The target was a lysozyme, an enzyme that cleaves bacterial cell walls. Its binding site was largely helical, with a nonpolar patch next to a group of charged residues.

Target sequence: MAMSPELRSKIVKLGGATAITIAIALLGGPDGVEGQKSVPYRDQGGVWTVCSGITGPDVIIGHHYSDKECDALLIKHLVPVKKAVDAAVKVPIDNYTRAAMYSFAYNVGVTSFKHSSLLRHLNAGQTTEACDDLRKWVYVNKQRNRGLINRREIDRQVCLMGQP

The binder was a 117-residue nanobody, which began as: QVQLVESGGGLVQAGGSLRLSCAASGISDVYEAMAWYRQDPGKQRALVARILAFVLERYDDSVKGRFTISRDNAKNTVHLQMNSLKPEDTAVYYCNADDPLTGPDYWGQGTQVTVSS

Modelled complex:
């Protein structure tokens, strides 16, 4: 359930990096929280998915994606998330917390992020409570999902890395 | 305008090491990827190593554990540390930069690496 020692070490070493750099490290590549699949597959919800959790019209069934193509999809999908999160967060937060918000919104979508109690707690200055709210986002079809539980705990640990 | 200038190539004995460097100018976006490619006579350029946003490293299987890519944004340089070199590593090595979203690739002039047995 906890972040692997390898991923934790990588993220801790990024303490001087921007939030977007931390998020790229957290999400991208085969060791990231999304993993990386070069061939489209159906996820547990039946959705065609490729690379670092990419869904939607960019997914070309039968296409073998190179690392360069997966990088392009990661950045294409992450840039709008960064813009939406930066616009929605109205209080100062450290780069680790901000990176966790990018990772969360990337996974659940910016609309769900904007309407979340997590964002309301964050904007009320209740950063630790907002980070703990990530534990609420663990359901697929009204059932707790082990993959989401693990994913949200990783996001929560990153969210709290800059807190006392 | 992006300009890439490679250095550090040369002749080395098998088992030796080289460090390739690529000085980049005109790169302004943290999302840009930098890479090293190799070209053998009569073949297309092939990826050796790539780094996205100076944090995501990717390697061709033939060089994993022997080569390390790194990027120093303060000096706007990318490096390829080549250890345990083999005669098969002999090629022209090119520095590459690309914007993952828009896609025009930029290339350096290439630097020859020759590994003698």
């Amino acid at each position: 359930m906890a972040m692997s020692p390898e991923l934790r070490s990588k993220i801790v070493k990024l303490g001087g990096a921007t939030a977007i750099t931390i998020a790229i490290a957290l999400l991208g590549g085969p060791d990231g929280v999304e993993g990386q699949k070069s061939v489209p597959y159906r996820d547990q919800g039946g959705v065609w998915t490729v690379c670092s959790g990419i869904t939607g019209p960019d997914v070309i069934i039968g296409h073998h994606y190179s690392d360069k193509e997966c990088d392009a999809l990661l950045i294409k999908h992450l840039v709008p998330v960064k813009k939406a999160v930066d616009a929605a967060v109205k209080v100062p937060i450290d780069n680790y917390t901000r990176a966790a918000m990018y990772s969360f919104a990337y996974n659940v979508g910016v609309t769900s992020f904007k309407h979340s109690s997590l964002l309301r707690h964050l904007n009320a200055g209740q950063t630790t409570e907002a980070c703990d709210d990530l534990r609420k986002w663990v359901y697929v079809n009204k059932q707790r999902n082990r993959g989401l539980i693990n994913r949200r705990e990783i996001d929560r640990q990153v969210c709290l890395m800059g807190q006392p | 305008q992006v300009q890439l200038v490679e250095s550090g190539g040369g002749l080395v004995q098998a088992g030796g090491s080289l460090r390739l460097s690529c000085a980049a100018s005109g790169i302004s976006d943290v999302y840009e990827a930098m890479a090293w490619y190799r070209q053998d006579p009569g073949k297309q350029r092939a990826l050796v190593a790539r780094i996205l946003a100076f944090v995501l490293e990717r390697y061709d299987d033939s060089v994993k554990g022997r080569f390390t890519i790194s990027r120093d944004n303060a000096k706007n340089t990318v490096h390829l540390q080549m250890n345990s070199l083999k005669p098969e590593d002999t090629a022209v090595y090119y520095c590459n930069a690309d914007d993952p979203l828009t896609g025009p690739d930029y290339w350096g002039q290439g630097t020859q690496v020759t590994v003698s047995s």

Every structure and every effect on binding described here came from computation rather than experiment. Residues are numbered sequentially along each chain, not by an antibody scheme. Each step made one mutation in the reference, the best design up to that point.

Step 1 made E32I in CDR1, where the binder's glutamate had no stable contact with the target. Judged against the reference, the variant's predicted hold was neither firmer nor looser. Isoleucine found no partner either, which probably explains why trading a charge for a nonpolar group mattered so little. The starting design remained the reference.

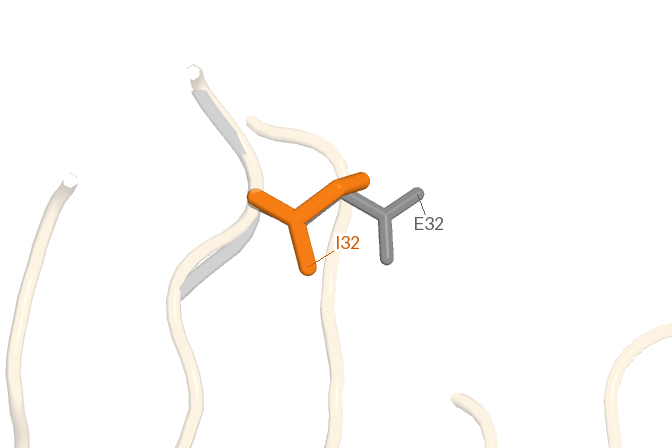
E32I, with the old side chain gray and the new one orange; target residues, blue in these close-ups, are too distant to appear here. These views use one predicted model apiece and draw its polar contacts as dashes; the description keeps to bonds found in a majority of the models.

Step 2, D105E, lengthened a CDR3 aspartate that formed a salt bridge with target K68. The variant was predicted to be about indistinguishable from the reference and was not kept. Glutamate made the same bridge, suggesting that the flexible lysine could accommodate either length.

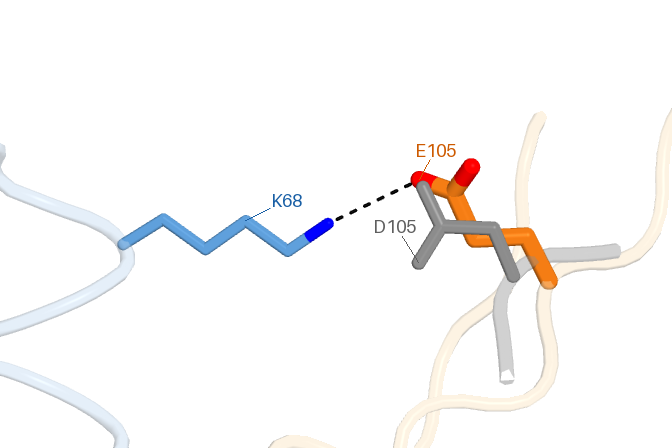
D105E beside target K68.

Step 3, D105Q, replaced the same partner of target K68 with a neutral amide. This mutation left computed binding much as it was, and D105 stayed. Glutamine only grazed K68, and binder D98 lost its contact with that lysine. The salt bridge apparently contributed little, as is common for charge pairs that compete with water.

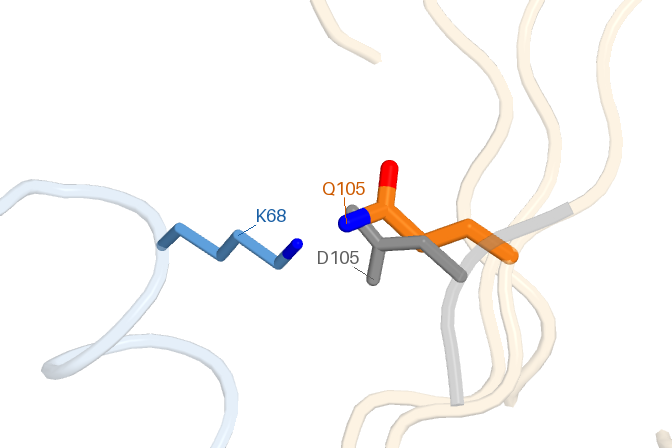
D105Q beside target K68.

Step 4, R50K, changed a CDR2 arginine that lay against target K68 and formed a salt bridge with target D71. The mutation was instructive because it severely impaired predicted binding while conserving the charge. No reliable bound arrangement emerged. A positive charge alone seemed insufficient, perhaps because lysine lacks arginine's broad, flat array of hydrogen-bond donors.

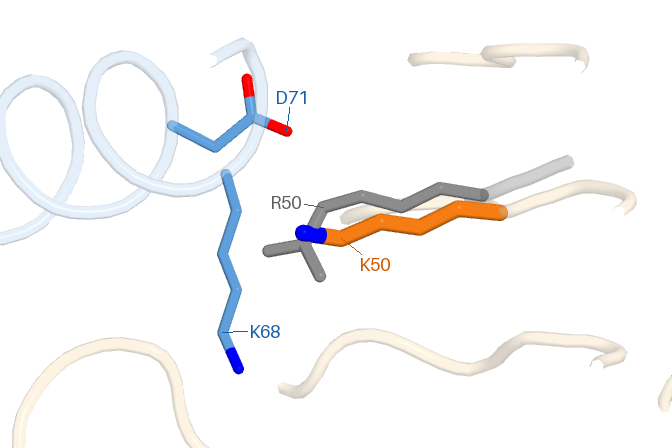
R50K with target K68 and D71.

Step 5, R58N, shortened another CDR2 arginine, which hydrogen-bonded to target Q36, rested against D67 and formed salt bridges with D67 and D71. With R58N introduced, predicted affinity held steady. Asparagine touched and hydrogen-bonded to D67. Elsewhere, binder E32 gained a hydrogen bond to target T21, and binder E32 and L52 both met target I24, while binder Y31 lost contact with target I20, I75 and V79. Gains and losses may have balanced in a shifted interface. The mutation was not carried forward.

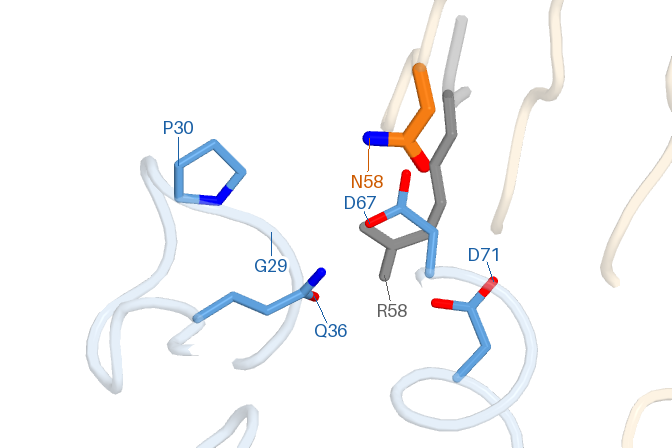
R58N with target residues including Q36, D67 and D71.

Step 6, R58Q, put a longer amide in place of the arginine that reached target Q36, D67 and D71. The model estimated that this greatly diminished binding, and it could not place the binder with confidence. Lost charge could not be the whole explanation, since asparagine was also neutral. Glutamine's extra carbon may have prevented the alternative arrangement that asparagine found.

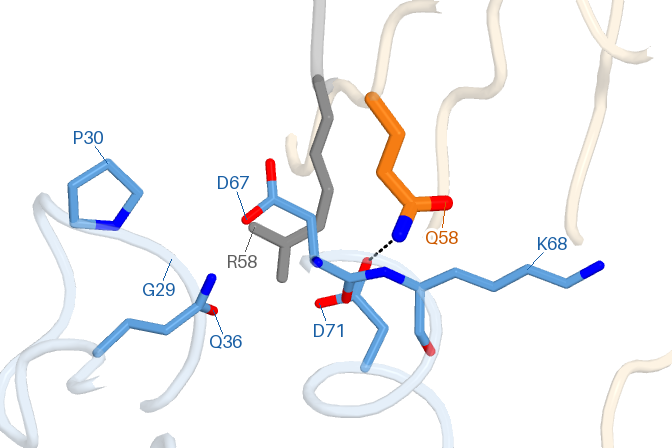
R58Q with target residues including Q36, D67 and D71.

Step 7, L56F, enlarged a CDR2 leucine that sat against target I24 and G28. Compared with the reference, the variant's predicted hold was far looser. There was no dependable complex to inspect, but a rigid aromatic ring may have been too bulky so near the target's backbone at G28.

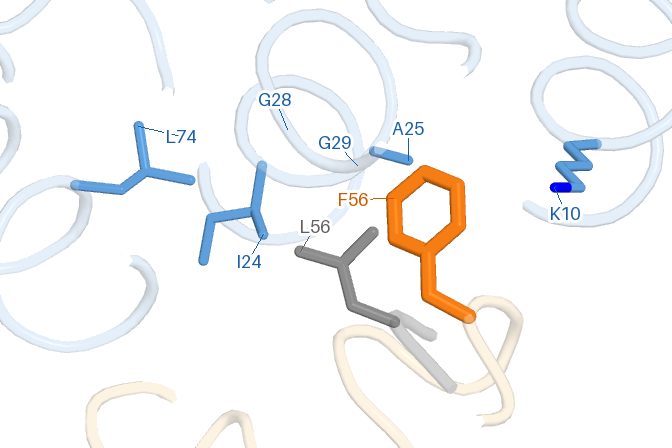
L56F among target residues including I24, A25 and G28.

Step 8, R58L, offered a nonpolar side chain to the arginine's polar partners, target Q36, D67 and D71. The calculation flagged the variant as probably much looser than the reference, and its position on the target was uncertain. Leucine's side chain could supply neither arginine's salt bridges nor asparagine's hydrogen bond. Together, the three substitutions suggested a need for polar groups in a suitable geometry.

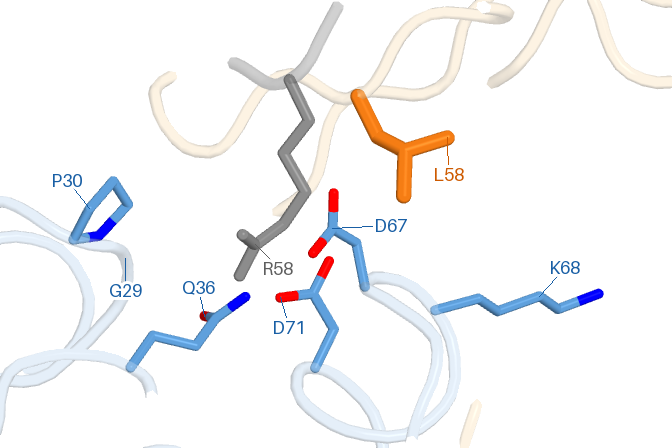
R58L with target residues including Q36, D67 and D71.

Step 9, L101D, altered a CDR3 leucine that leaned on target I75 and K76. This change in the binder weakened modelled binding. Aspartate made no lasting contact, even with the oppositely charged K76. Binder V55 also lost touch with target I24, as did binder D98 with target K68. The position probably favored nonpolar packing against isoleucine and the hydrocarbon stem of lysine.

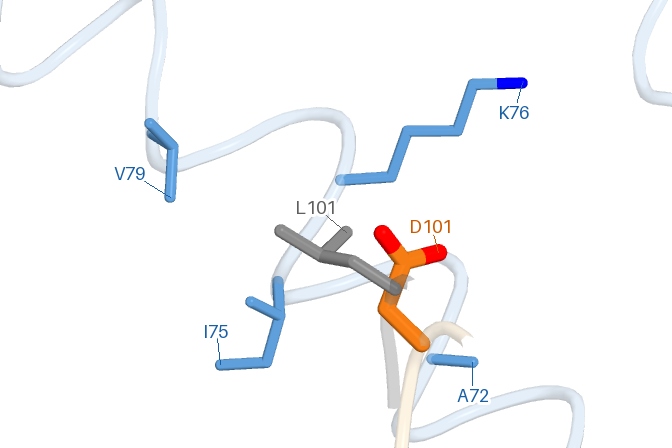
L101D with target A72, I75, K76 and V79.

Step 10, L56G, removed the CDR2 side chain that covered target I24 and G28. The mutation deserved attention because it sharply impaired predicted binding. The model settled on no convincing complex. Glycine presumably gave up the packing and loosened the loop. Since phenylalanine had also fared badly, leucine's size and shape appeared to matter.

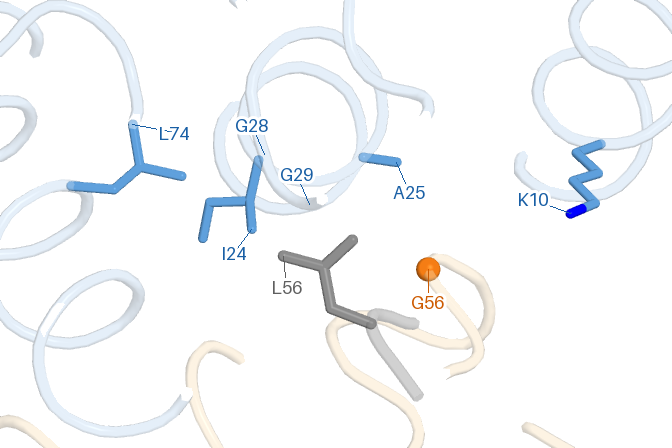
L56G among target residues including I24, A25 and G28.

Step 11, R50I, placed a branched hydrocarbon where the binder's arginine met target K68 and D71. With isoleucine introduced, computed affinity fell steeply. No trustworthy placement was found, plausibly because isoleucine could not pair with the carboxylate of D71.

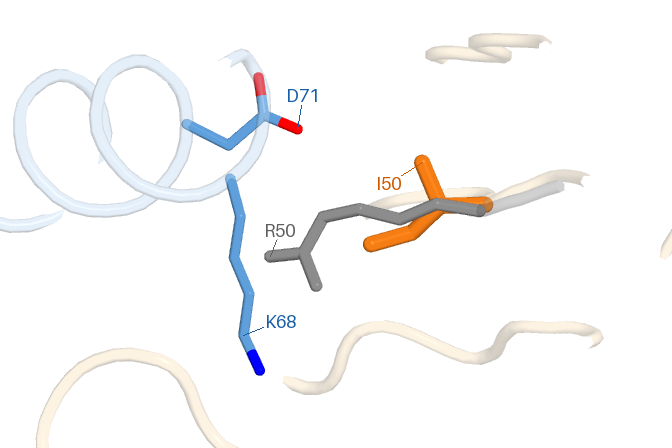
R50I with target K68 and D71.

Step 12, R50L, replaced the same partner of target K68 and D71 with a side chain that branches farther from the backbone than isoleucine does. The model estimated that binding was greatly diminished, and again left the complex unresolved. Lysine, isoleucine and leucine thus all pointed to a need for arginine's combination of reach, charge and hydrogen bonding. The starting design was still the reference.

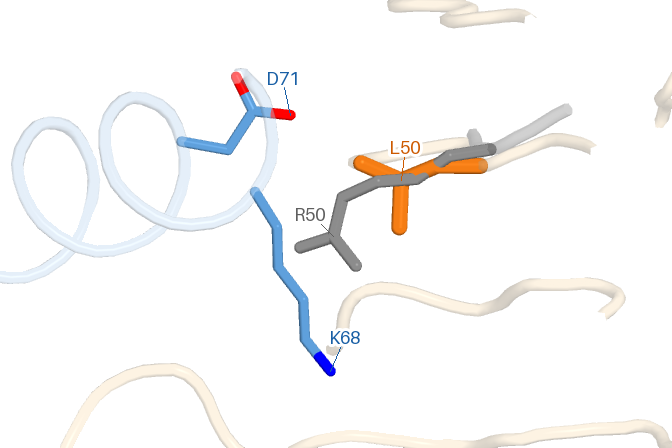
R50L with target K68 and D71.

Step 13, F54G, removed a CDR2 aromatic ring that rested on target T21. Judged against the reference, the variant's predicted hold was firmer. Glycine made no persistent contact of its own, but nearby binder L52 gained one with target I24. Less bulk, or glycine's greater backbone freedom, may have let the loop settle more favorably on the nonpolar patch. The F54G variant became the reference.

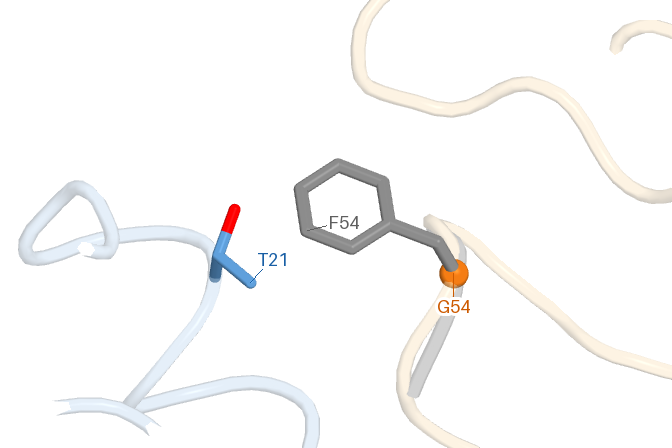
F54G beside target T21.

Step 14 added V55T to this reference, changing a CDR2 valine nestled among target L14, T21, I24 and A25. The prediction marked the variant as probably far looser. Threonine retained T21, I24 and A25 but lost L14, and binder P100 lost its contact with target I75. Because threonine and valine are similar in shape, the likely cost was placing a hydroxyl in largely nonpolar surroundings. V55 was retained.

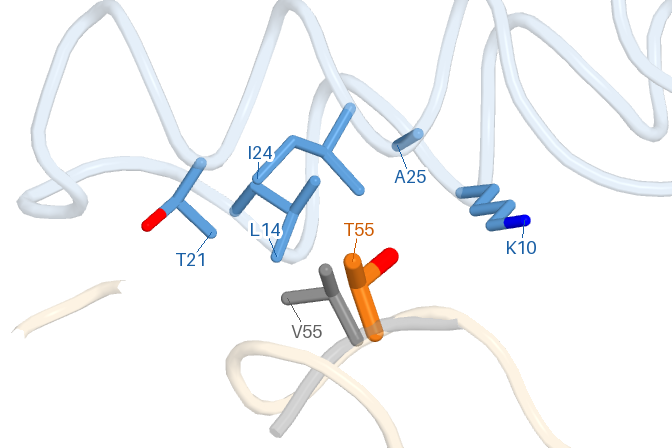
V55T with target K10, L14, T21, I24 and A25.

Step 15, L52I, moved the branch point of a CDR2 leucine that now touched target I24, D71 and I75. The mutation weakened computed binding and was set aside. Isoleucine kept D71 and I75 but no longer reached I24. This was the contact that had appeared with F54G, which supported the inference that it was useful.

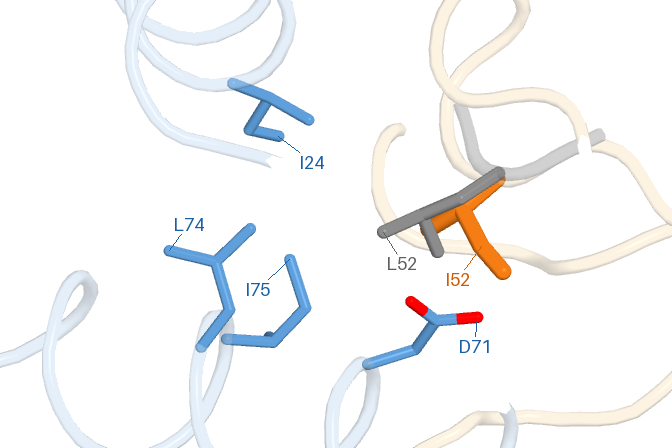
L52I with target I24, D71, L74 and I75.

Step 16, D29S, replaced a CDR1 aspartate that had no stable contact with the target. The mutation was of interest because it improved predicted binding, and it joined F54G in the reference. Serine did not engage the target either. However, binder L47 and R50 gained contacts with target D67, and binder L56 with target G29, while binder R58 lost its salt bridge to D67. The binder may have shifted slightly, but the contacts did not explain how the mutation caused this.

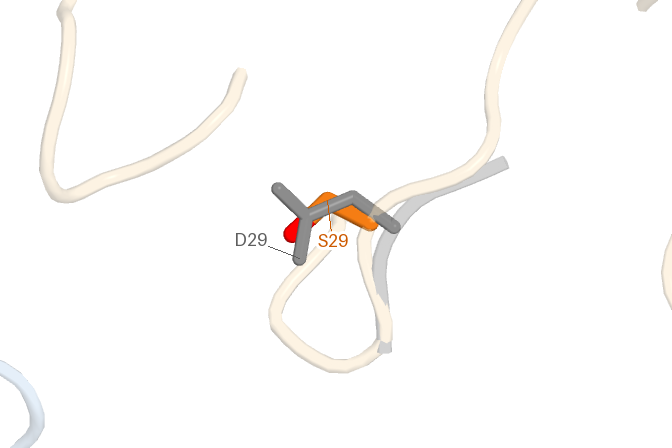
D29S, with no target residue near enough to be drawn.

The best design overall therefore carried D29S and F54G. It was predicted to bind far better than the starting nanobody, with a confidently modelled interface.

Final sequence: QVQLVESGGGLVQAGGSLRLSCAASGISSVYEAMAWYRQDPGKQRALVARILAGVLERYDDSVKGRFTISRDNAKNTVHLQMNSLKPEDTAVYYCNADDPLTGPDYWGQGTQVTVSS

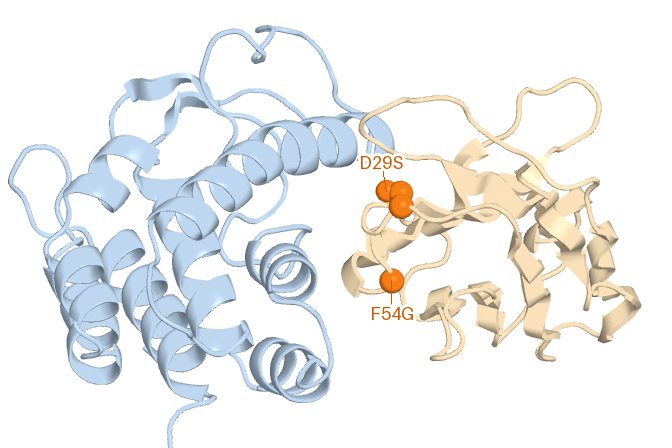
The whole final complex, with the target pale blue, the binder pale orange and the changes D29S and F54G as orange spheres.

Against this target, the predictions favored closely fitted aliphatic side chains in CDR2. Binder L52 spanned target I24, D71 and I75, and binder L56 covered target I24, G28 and G29. Binder V55 sat among target L14, T21, I24 and A25, with a backbone hydrogen bond to K10. In CDR3, leucine was preferred to aspartate at position 101, against target I75. Binder Y31, A53 and P100 extended the nonpolar contact, although none was mutated.

On the charged side of the site, the predictions favored arginine at binder position 50, paired with target D71, and arginine or asparagine at position 58. Positions 32 and 105 tolerated the substitutions tried, while glycine at 54 and serine at 29 helped without stable contacts of their own. The changes to avoid, by these predictions, were replacing R50, putting glutamine or leucine at 58, adding polarity at 55 or 101, and altering the size or branching of the leucines at 52 and 56.